Side-chain replacements in a nanobody against a thioredoxin domain-containing protein

The target was a thioredoxin domain-containing protein from Lactobacillales.

Target sequence: MFEIQDFESYQKLLDEKQTFLLYGKQVNCSVCMADFPKVERLVQQYDFPAYFVDLEKVPMLKGQLSLFTAPVVILFHSGKEFHRQARIIDFKQLTQQLERLSTVR

Starting nanobody, numbered sequentially rather than by an antibody scheme: DVQLVESGGGLVQAGGSLRLSCAASGFTFGRYEDYWGRQAPGKGREWVSGITQSGSVTAYASSVKGRFTISRDNAKNTLYLQMNNLKPEDTALYYCARKDFGYGAETYWGQGTQVTVSS

This is the structural model for those sequences.
């Protein structure tokens, strides 16, 4: 997954009406570290654009999206939030949502 | 397969600037991301900067952020690294890479271009 290092990069994805996954993580988060490769494998299977953000490095994005826990996964469709999970990721549900977005792309 | 050829390296005084180019040729079937890396004499490889295929998202190592700018020209299939305020510590072999996320998830590497920054 490609790192987002500033809010402007995130805003560009929205302004361009992109369809993508955002993975929010924190330093010293063992669940974030364990789930990261699972999310990577899943988005690669669907050839789905995916980004990660260290929530401590981009506090404006944390505030704008109300990202108070980690990990968080958000799916965007055409620049609008489509699906969100936080803390404990249900990979079956995430797979179903990726399938839905892959069929409408 | 993808071939990557770097150019624009050379000798420059500290505080100077250089612009590196990476010409890509060949077919990339899937989505890809492009990177600049470097290897200083006697040291391991260091990731420097990355850019998405569209150019919408860029990322930098902390050691170069604010001094280096990655960009791309998709019409020319060319990747750039603008290096400003160069320091002797920036002396390295600079190479580009393309990570193809299509079939097989392969990474393609250039041969590199030498940058030497004198004090």
């Amino acid at each position: 997954m490609f790192e987002i290092q500033d809010f402007e990069s995130y805003q560009k994805l929205l302004d361009e009406k992109q369809t993508f996954l955002l993975y929010g993580k924190q330093v010293n988060c063992s669940v974030c570290m364990a789930d990261f490769p699972k999310v990577e494998r899943l988005v690669q299977q669907y050839d789905f654009p995916a980004y990660f953000v260290d929530l401590e490095k981009v506090p404006m994005l944390k505030g704008q999206l109300s990202l108070f826990t980690a990990p968080v996964v958000i799916l965007f469709h055409s620049g609008k939030e489509f699906h969100r999970q936080a803390r404990i990721i249900d990979f079956k549900q995430l797979t179903q949502q990726l399938e839905r977005l892959s069929t409408v792309r | 397969d993808v071939q990557l050829v770097e150019s624009g390296g050379g000798l420059v005084q500290a505080g100077g600037s250089l612009r590196l180019s990476c010409a890509a040729s060949g077919f990339t079937f899937g989505r890809y991301e492009d990177y600049w890396g470097r290897q200083a004499p006697g040291k391991g490889r260091e990731w420097v900067s990355g850019i998405t295929q569209s150019g919408s998202v860029t990322a930098y190592a902390s050691s170069v952020k604010g001094r280096f700018t990655i960009s791309r020209d998709n019409a020319k299939n060319t990747l750039y690294l603008q290096m400003n305020n160069l320091k002797p510590e920036d002396t390295a072999l600079y190479y580009c890479a393309r990570k193809d996320f299509g079939y097989g998830a392969e990474t393609y590497w250039g041969q590199g271009t030498q940058v030497t920054v004198s004090s």

All structures and changes in binding described here were predicted by computation, not measured.

The p.Ser56Trp variant was predicted to bind less strongly than the starting design, which remained the baseline, the best design so far. In the binder's CDR2 loop, Ser56 had formed a hydrogen bond with target Glu16. With tryptophan there, the binder could not be placed reliably on the target. The bulky indole probably could not reproduce the bond made by the small hydroxyl.

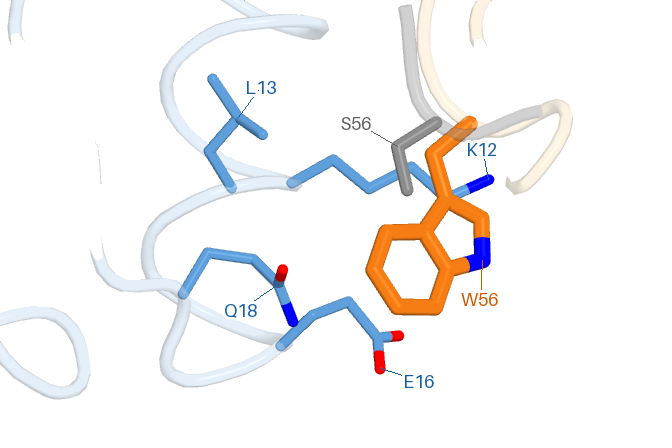
The p.Ser56Trp site, with the old side chain in gray, the new one in orange and target Lys12, Leu13, Glu16 and Gln18 in blue. These views use one predicted model apiece and draw its polar contacts as dashes; the discussion ignores those that don't recur across predictions.

The p.Ile51Tyr variant was dropped, with far worse predicted binding than the baseline. Ile51 of CDR2 had only grazed target Phe2, yet the variant had no dependable binding geometry. So slight a contact did not explain the loss, and the larger ring may instead have disturbed the nanobody's own packing beneath the loop.

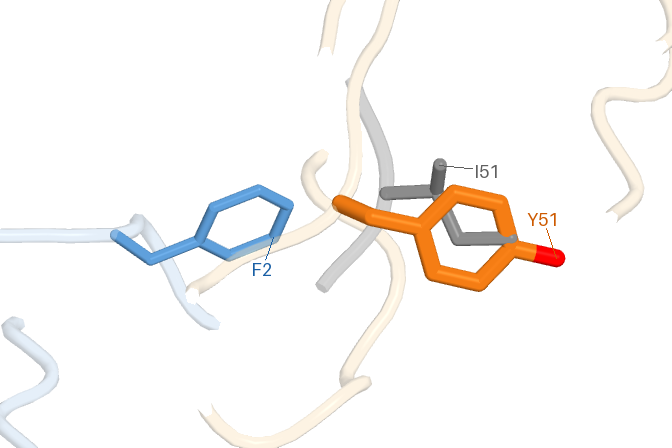
The p.Ile51Tyr variant laid onto the earlier design's pose, beside target Phe2.

The p.Tyr103Arg variant was modelled as a stronger binder than the baseline and took its place. Neither tyrosine nor arginine at this CDR3 position kept a steady contact with the target, so the contacts did not account for the gain. A longer-range attraction between the added positive charge and acidic target residues was one possibility.

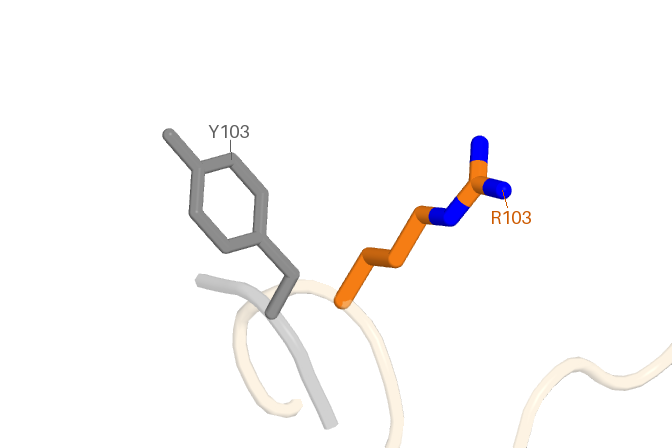
The p.Tyr103Arg site, with no target residue near enough to be drawn.

When p.Thr58Asp was introduced into the new baseline, predicted binding declined sharply. Thr58 of CDR2 had lightly touched target Phe2, Glu3, Gln5 and Ser9, and with aspartate the arrangement of the complex became uncertain. A negative charge near target Glu3 may have been unfavorable, or the loop may have depended on threonine's shape and hydroxyl.

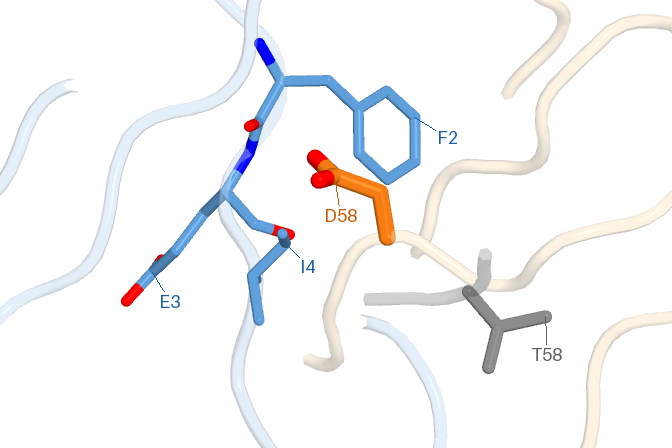
The p.Thr58Asp variant laid onto the earlier design's pose, with target Phe2, Glu3 and Ile4.

The p.Tyr32His variant was expected to bind about as strongly as the baseline and was not carried forward. Neither ring at this CDR1 position engaged the target consistently. Elsewhere, binder Ser56 came to rest against target Lys12, without evident benefit.

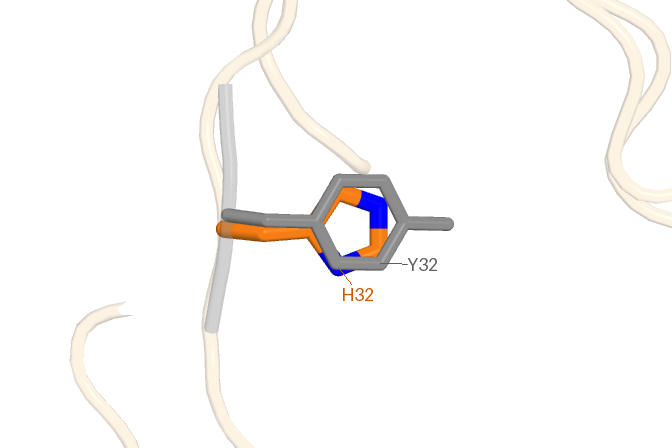
The p.Tyr32His site, with no target residue close enough to show.

The p.Thr52Phe variant was rejected, its computed binding far worse than that of the baseline. Thr52 of CDR2 had packed against target Phe2, whereas the variant gave no convincing complex. Two aromatic rings can pair favorably, but only with room to adopt a suitable angle, and this site may have been too confined for a second ring.

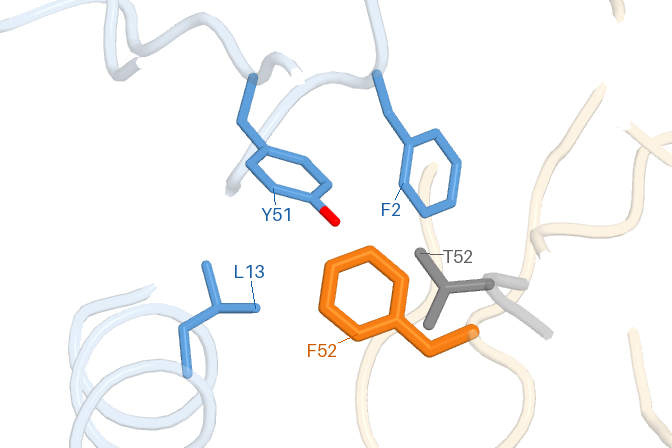
The p.Thr52Phe site, with target Phe2, Leu13 and Tyr51.

The p.Arg31Leu variant was predicted to be a much weaker binder than the baseline. Arg31 of CDR1 had formed a salt bridge with target Asp47, donated a hydrogen bond to the backbone of Phe48 and lain against Pro49. With leucine, the binder's placement was unresolved. Leucine offered a nonpolar surface but could supply neither polar interaction, which probably accounted for the loss.

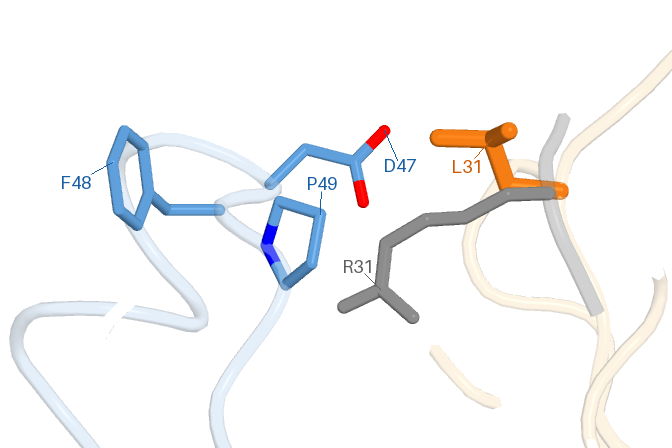
The p.Arg31Leu variant laid onto the earlier design's pose, with target Asp47, Phe48 and Pro49.

When p.Thr52Ile was introduced, modelled binding improved greatly, and the replacement joined p.Tyr103Arg in the baseline. Ile52 packed against target Phe2 as threonine had, and binder Ser56 gained a backbone hydrogen bond with target Lys12. Isoleucine retains threonine's branched shape but exchanges the hydroxyl for an ethyl group. It probably gave the target's ring a more hydrophobic partner without the bulk of phenylalanine.

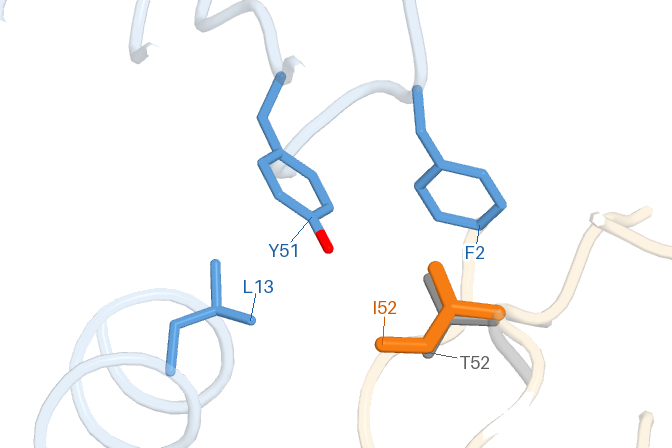
The p.Thr52Ile site, with target Phe2, Leu13 and Tyr51.

The p.Ser56Asp variant was computed to bind far less strongly than this baseline. Binder Ser56 had held both the backbone hydrogen bond with target Lys12 and the hydrogen bond with Glu16, while the variant had no trustworthy placement. Ionized aspartate cannot donate a side-chain hydrogen bond, and it probably repelled the glutamate as well.

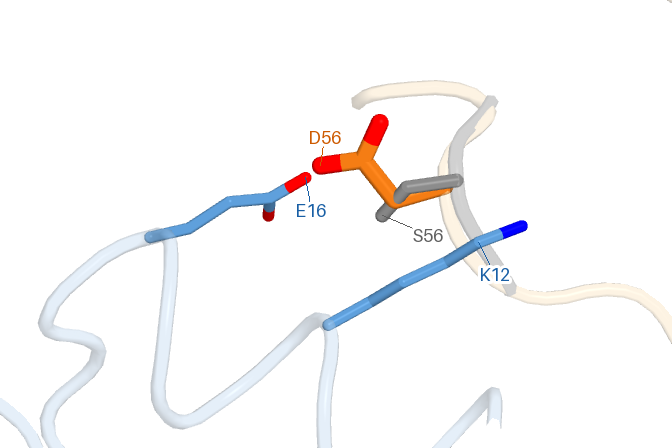
The p.Ser56Asp variant laid onto the earlier design's pose, with target Lys12 and Glu16.

The p.Phe101Lys variant was set aside, with worse predicted binding than the baseline. Phe101 of CDR3 had only brushed target Asp47, and lysine did the same, forming no salt bridge despite its complementary charge. Binder Ala105 also lost its packing against target Gln44, which suggested that the phenylalanine had helped to hold the loop in position.

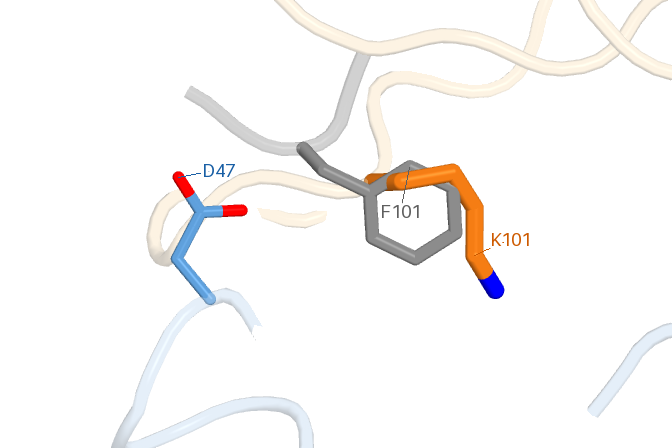
The p.Phe101Lys site, with target Asp47.

The p.Arg31Ser variant was modelled as a far weaker binder than the baseline. The CDR1 arginine's salt bridge with target Asp47 and its packing against Pro49 gave way to a marginal contact with Asp47. Serine was presumably too short to substitute, besides lacking the charge. A new salt bridge between binder Lys99 and target Glu40 did not make up the difference.

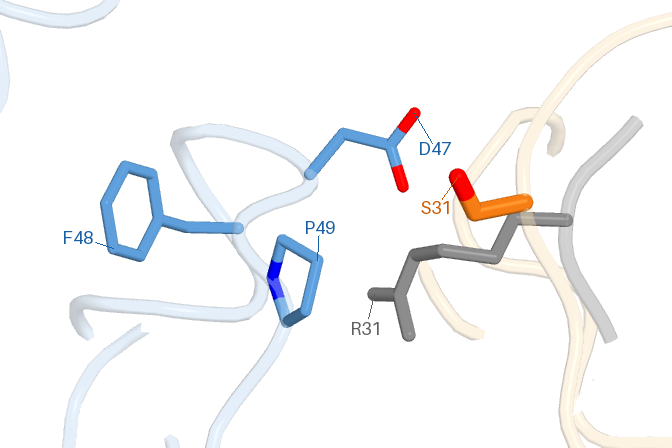
The p.Arg31Ser site, with target Asp47, Phe48 and Pro49.

When p.Ser56Pro was introduced into the baseline, predicted binding fell steeply. Serine had linked CDR2 to target Lys12 and Glu16, but no reliable complex emerged with proline. Proline has neither a hydroxyl nor a backbone amide hydrogen, and its ring restricts the main chain, so it may have cost both hydrogen bonding and the local loop shape.

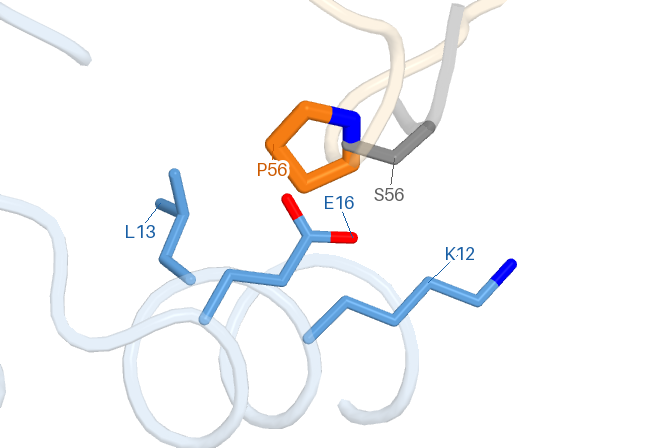
The p.Ser56Pro site, with target Lys12, Leu13 and Glu16.

The p.Tyr35Ala variant was predicted to bind about as strongly as the baseline, which stayed unchanged. Tyr35 of CDR1 had rested against target Phe2, and alanine made no lasting contact with the target. The tyrosine's packing therefore appeared dispensable, a sign that the side chains around one target residue need not contribute equally.

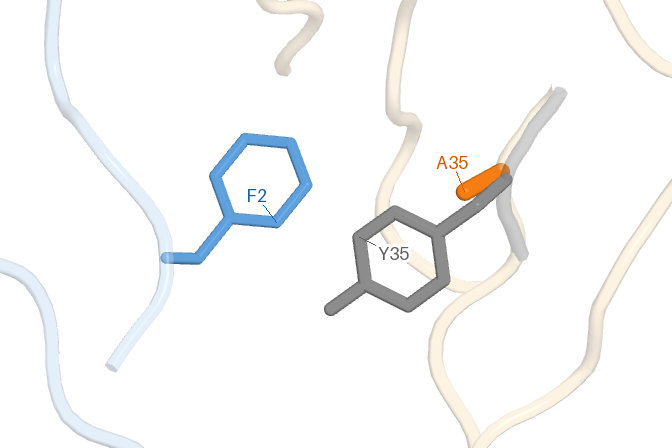
The p.Tyr35Ala site, with target Phe2.

The p.Arg31Asn variant was discarded, its expected binding far worse than that of the baseline. Where the CDR1 arginine had paired with target Asp47 and packed against Pro49, asparagine merely skimmed Pro49. A hydrogen bond gained between binder Ser54 and target Glu16 did not compensate. Taken with leucine and serine, this result suggested that the position needed arginine's combination of reach and positive charge.

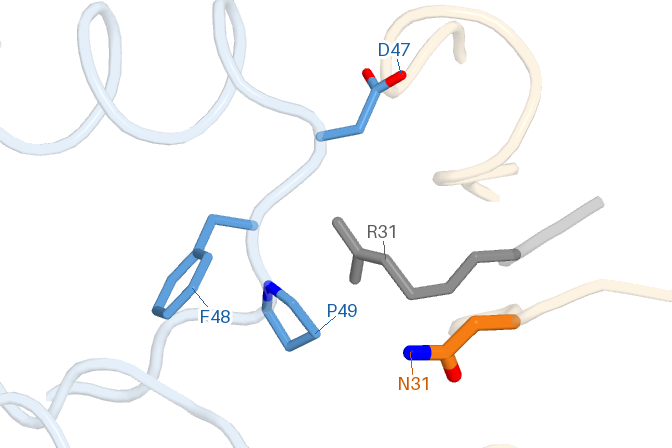
The p.Arg31Asn site, with target Asp47, Phe48 and Pro49.

The p.Ala105Ser variant was essentially no different from the baseline in computed binding and was not adopted. Both alanine and serine at this CDR3 position lay against target Gln44. The added hydroxyl formed no new bond with the target, and either small side chain seemed adequate.

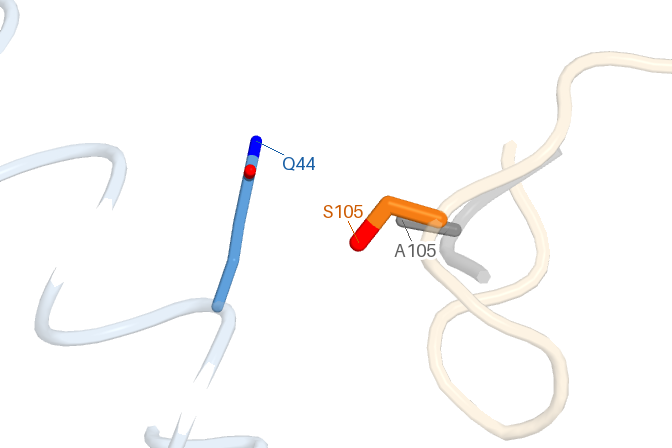
The p.Ala105Ser site, with target Gln44.

When p.Val57Gln was introduced into the baseline, modelled binding declined greatly. Val57 of CDR2 had nestled against target Phe2, Ser9 and Leu13, whereas glutamine left the binding mode in doubt. This largely nonpolar patch probably suited a compact hydrocarbon better than a longer side chain whose amide would have to shed water to enter it.

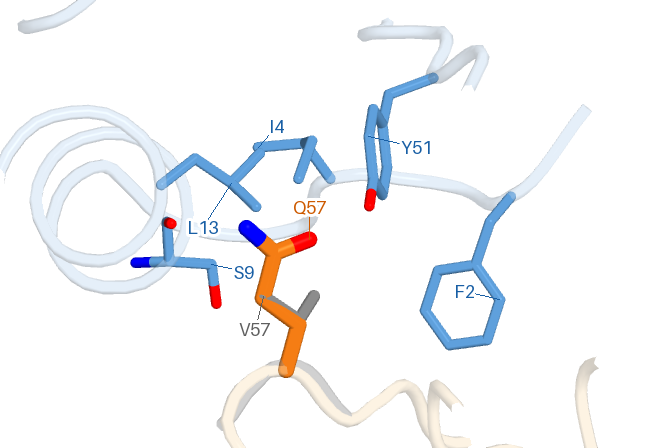
The p.Val57Gln variant laid onto the earlier design's pose, with target Phe2, Ile4, Ser9, Leu13 and Tyr51.

The p.Ser56Lys variant was expected to bind much less strongly than the baseline. The CDR2 serine had made hydrogen bonds with target Lys12 and Glu16, and no well-defined interface was found with lysine. Although a positive charge might have complemented Glu16, lysine fared as aspartate had. Size and hydrogen-bond geometry seemed to matter more here than the sign of the charge.

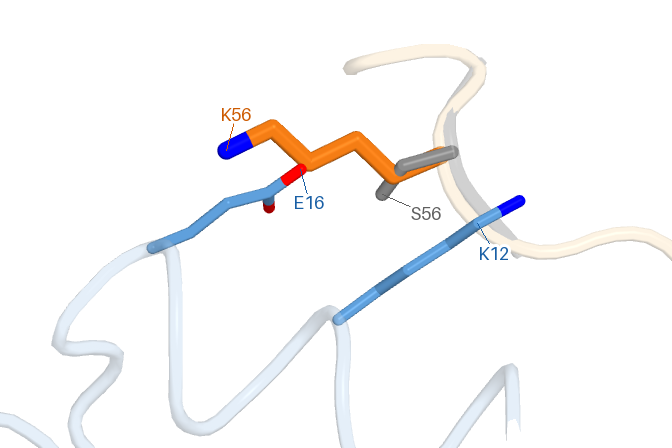
The p.Ser56Lys variant laid onto the earlier design's pose, with target Lys12 and Glu16.

The p.Thr58Ile variant was not kept, as its predicted binding was worse than that of the baseline. Isoleucine preserved this CDR2 position's light contacts with target Phe2, Gln5 and Ser9. Binder Val57 gained packing against target Tyr51, but binder Ser56 exchanged its backbone hydrogen bond with target Lys12 for a packing contact. The loop may have shifted slightly, with the lost bond outweighing the added packing.

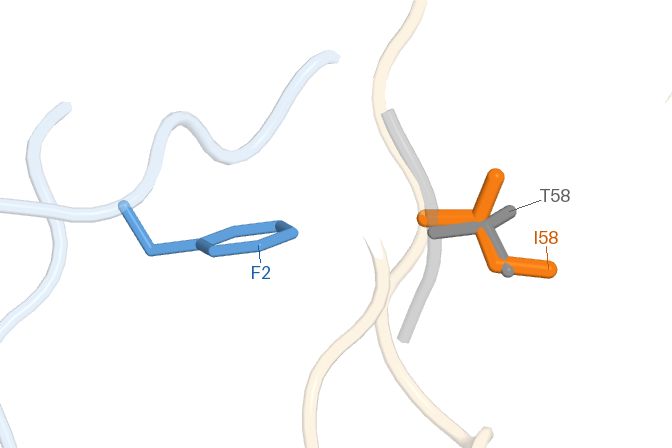
The p.Thr58Ile site, with target Phe2.

The p.Ser56Arg variant was computed to be a far weaker binder than the baseline. In place of the CDR2 serine's hydrogen bonds with target Lys12 and Glu16, arginine produced no arrangement that could be trusted. Like the other replacements at this position, it removed a small hydroxyl-bearing residue that probably fitted closely against the target's helix.

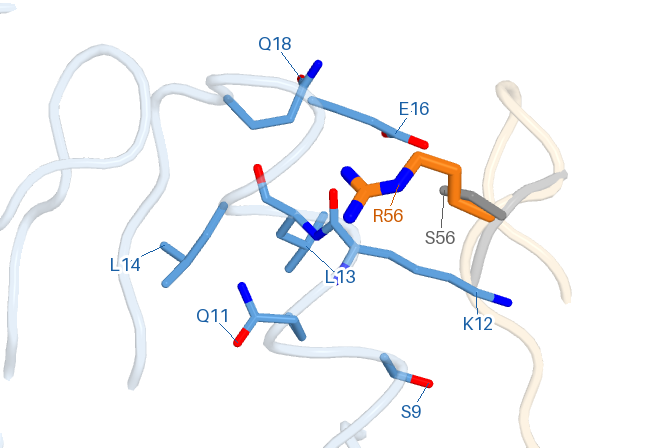
The p.Ser56Arg site, with nearby target residues including Ser9, Lys12, Leu13 and Glu16.

The best design overall carried p.Thr52Ile and p.Tyr103Arg. It was predicted to bind far better than the starting nanobody, although its interface was modelled with only moderate confidence.

Final sequence: DVQLVESGGGLVQAGGSLRLSCAASGFTFGRYEDYWGRQAPGKGREWVSGIIQSGSVTAYASSVKGRFTISRDNAKNTLYLQMNNLKPEDTALYYCARKDFGRGAETYWGQGTQVTVSS

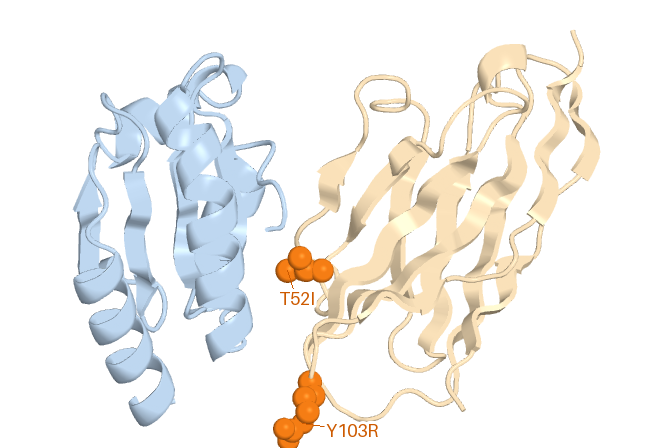
The whole final complex, with the target in pale blue, the binder in pale orange and the side chains introduced by p.Thr52Ile and p.Tyr103Arg as orange spheres.

The predictions favored a binder whose CDR2 met target Phe2 and the neighboring helix with compact side chains. At binder position 52, branched, nonpolar isoleucine was much preferred to threonine. Valine suited position 57, against target Phe2, Ser9 and Leu13, and serine suited position 56, where it made hydrogen bonds with target Lys12 and Glu16. In CDR1, the long, positively charged Arg31 appeared to provide a second anchor at target Asp47 and Pro49. Arginine was also favored at binder position 103, for reasons the contacts did not reveal.

Binder positions 32, 35 and 105 tolerated the single replacement tried at each, without gain. Binder Glu33 and Ala59 packed against target Phe2, and binder Ala59, Tyr60 and Lys65 contacted target Gln5, but none of these was varied, so their importance remained untested.

The predictions argued against an aromatic ring at binder position 51 or 52, a longer polar side chain at 57, bulk, charge or proline at 56, and shorter, neutral residues at 31. They also favored leaving binder Ile51, Thr58 and Phe101 in place, since even these lightly contacting residues were replaced only at a cost in predicted binding.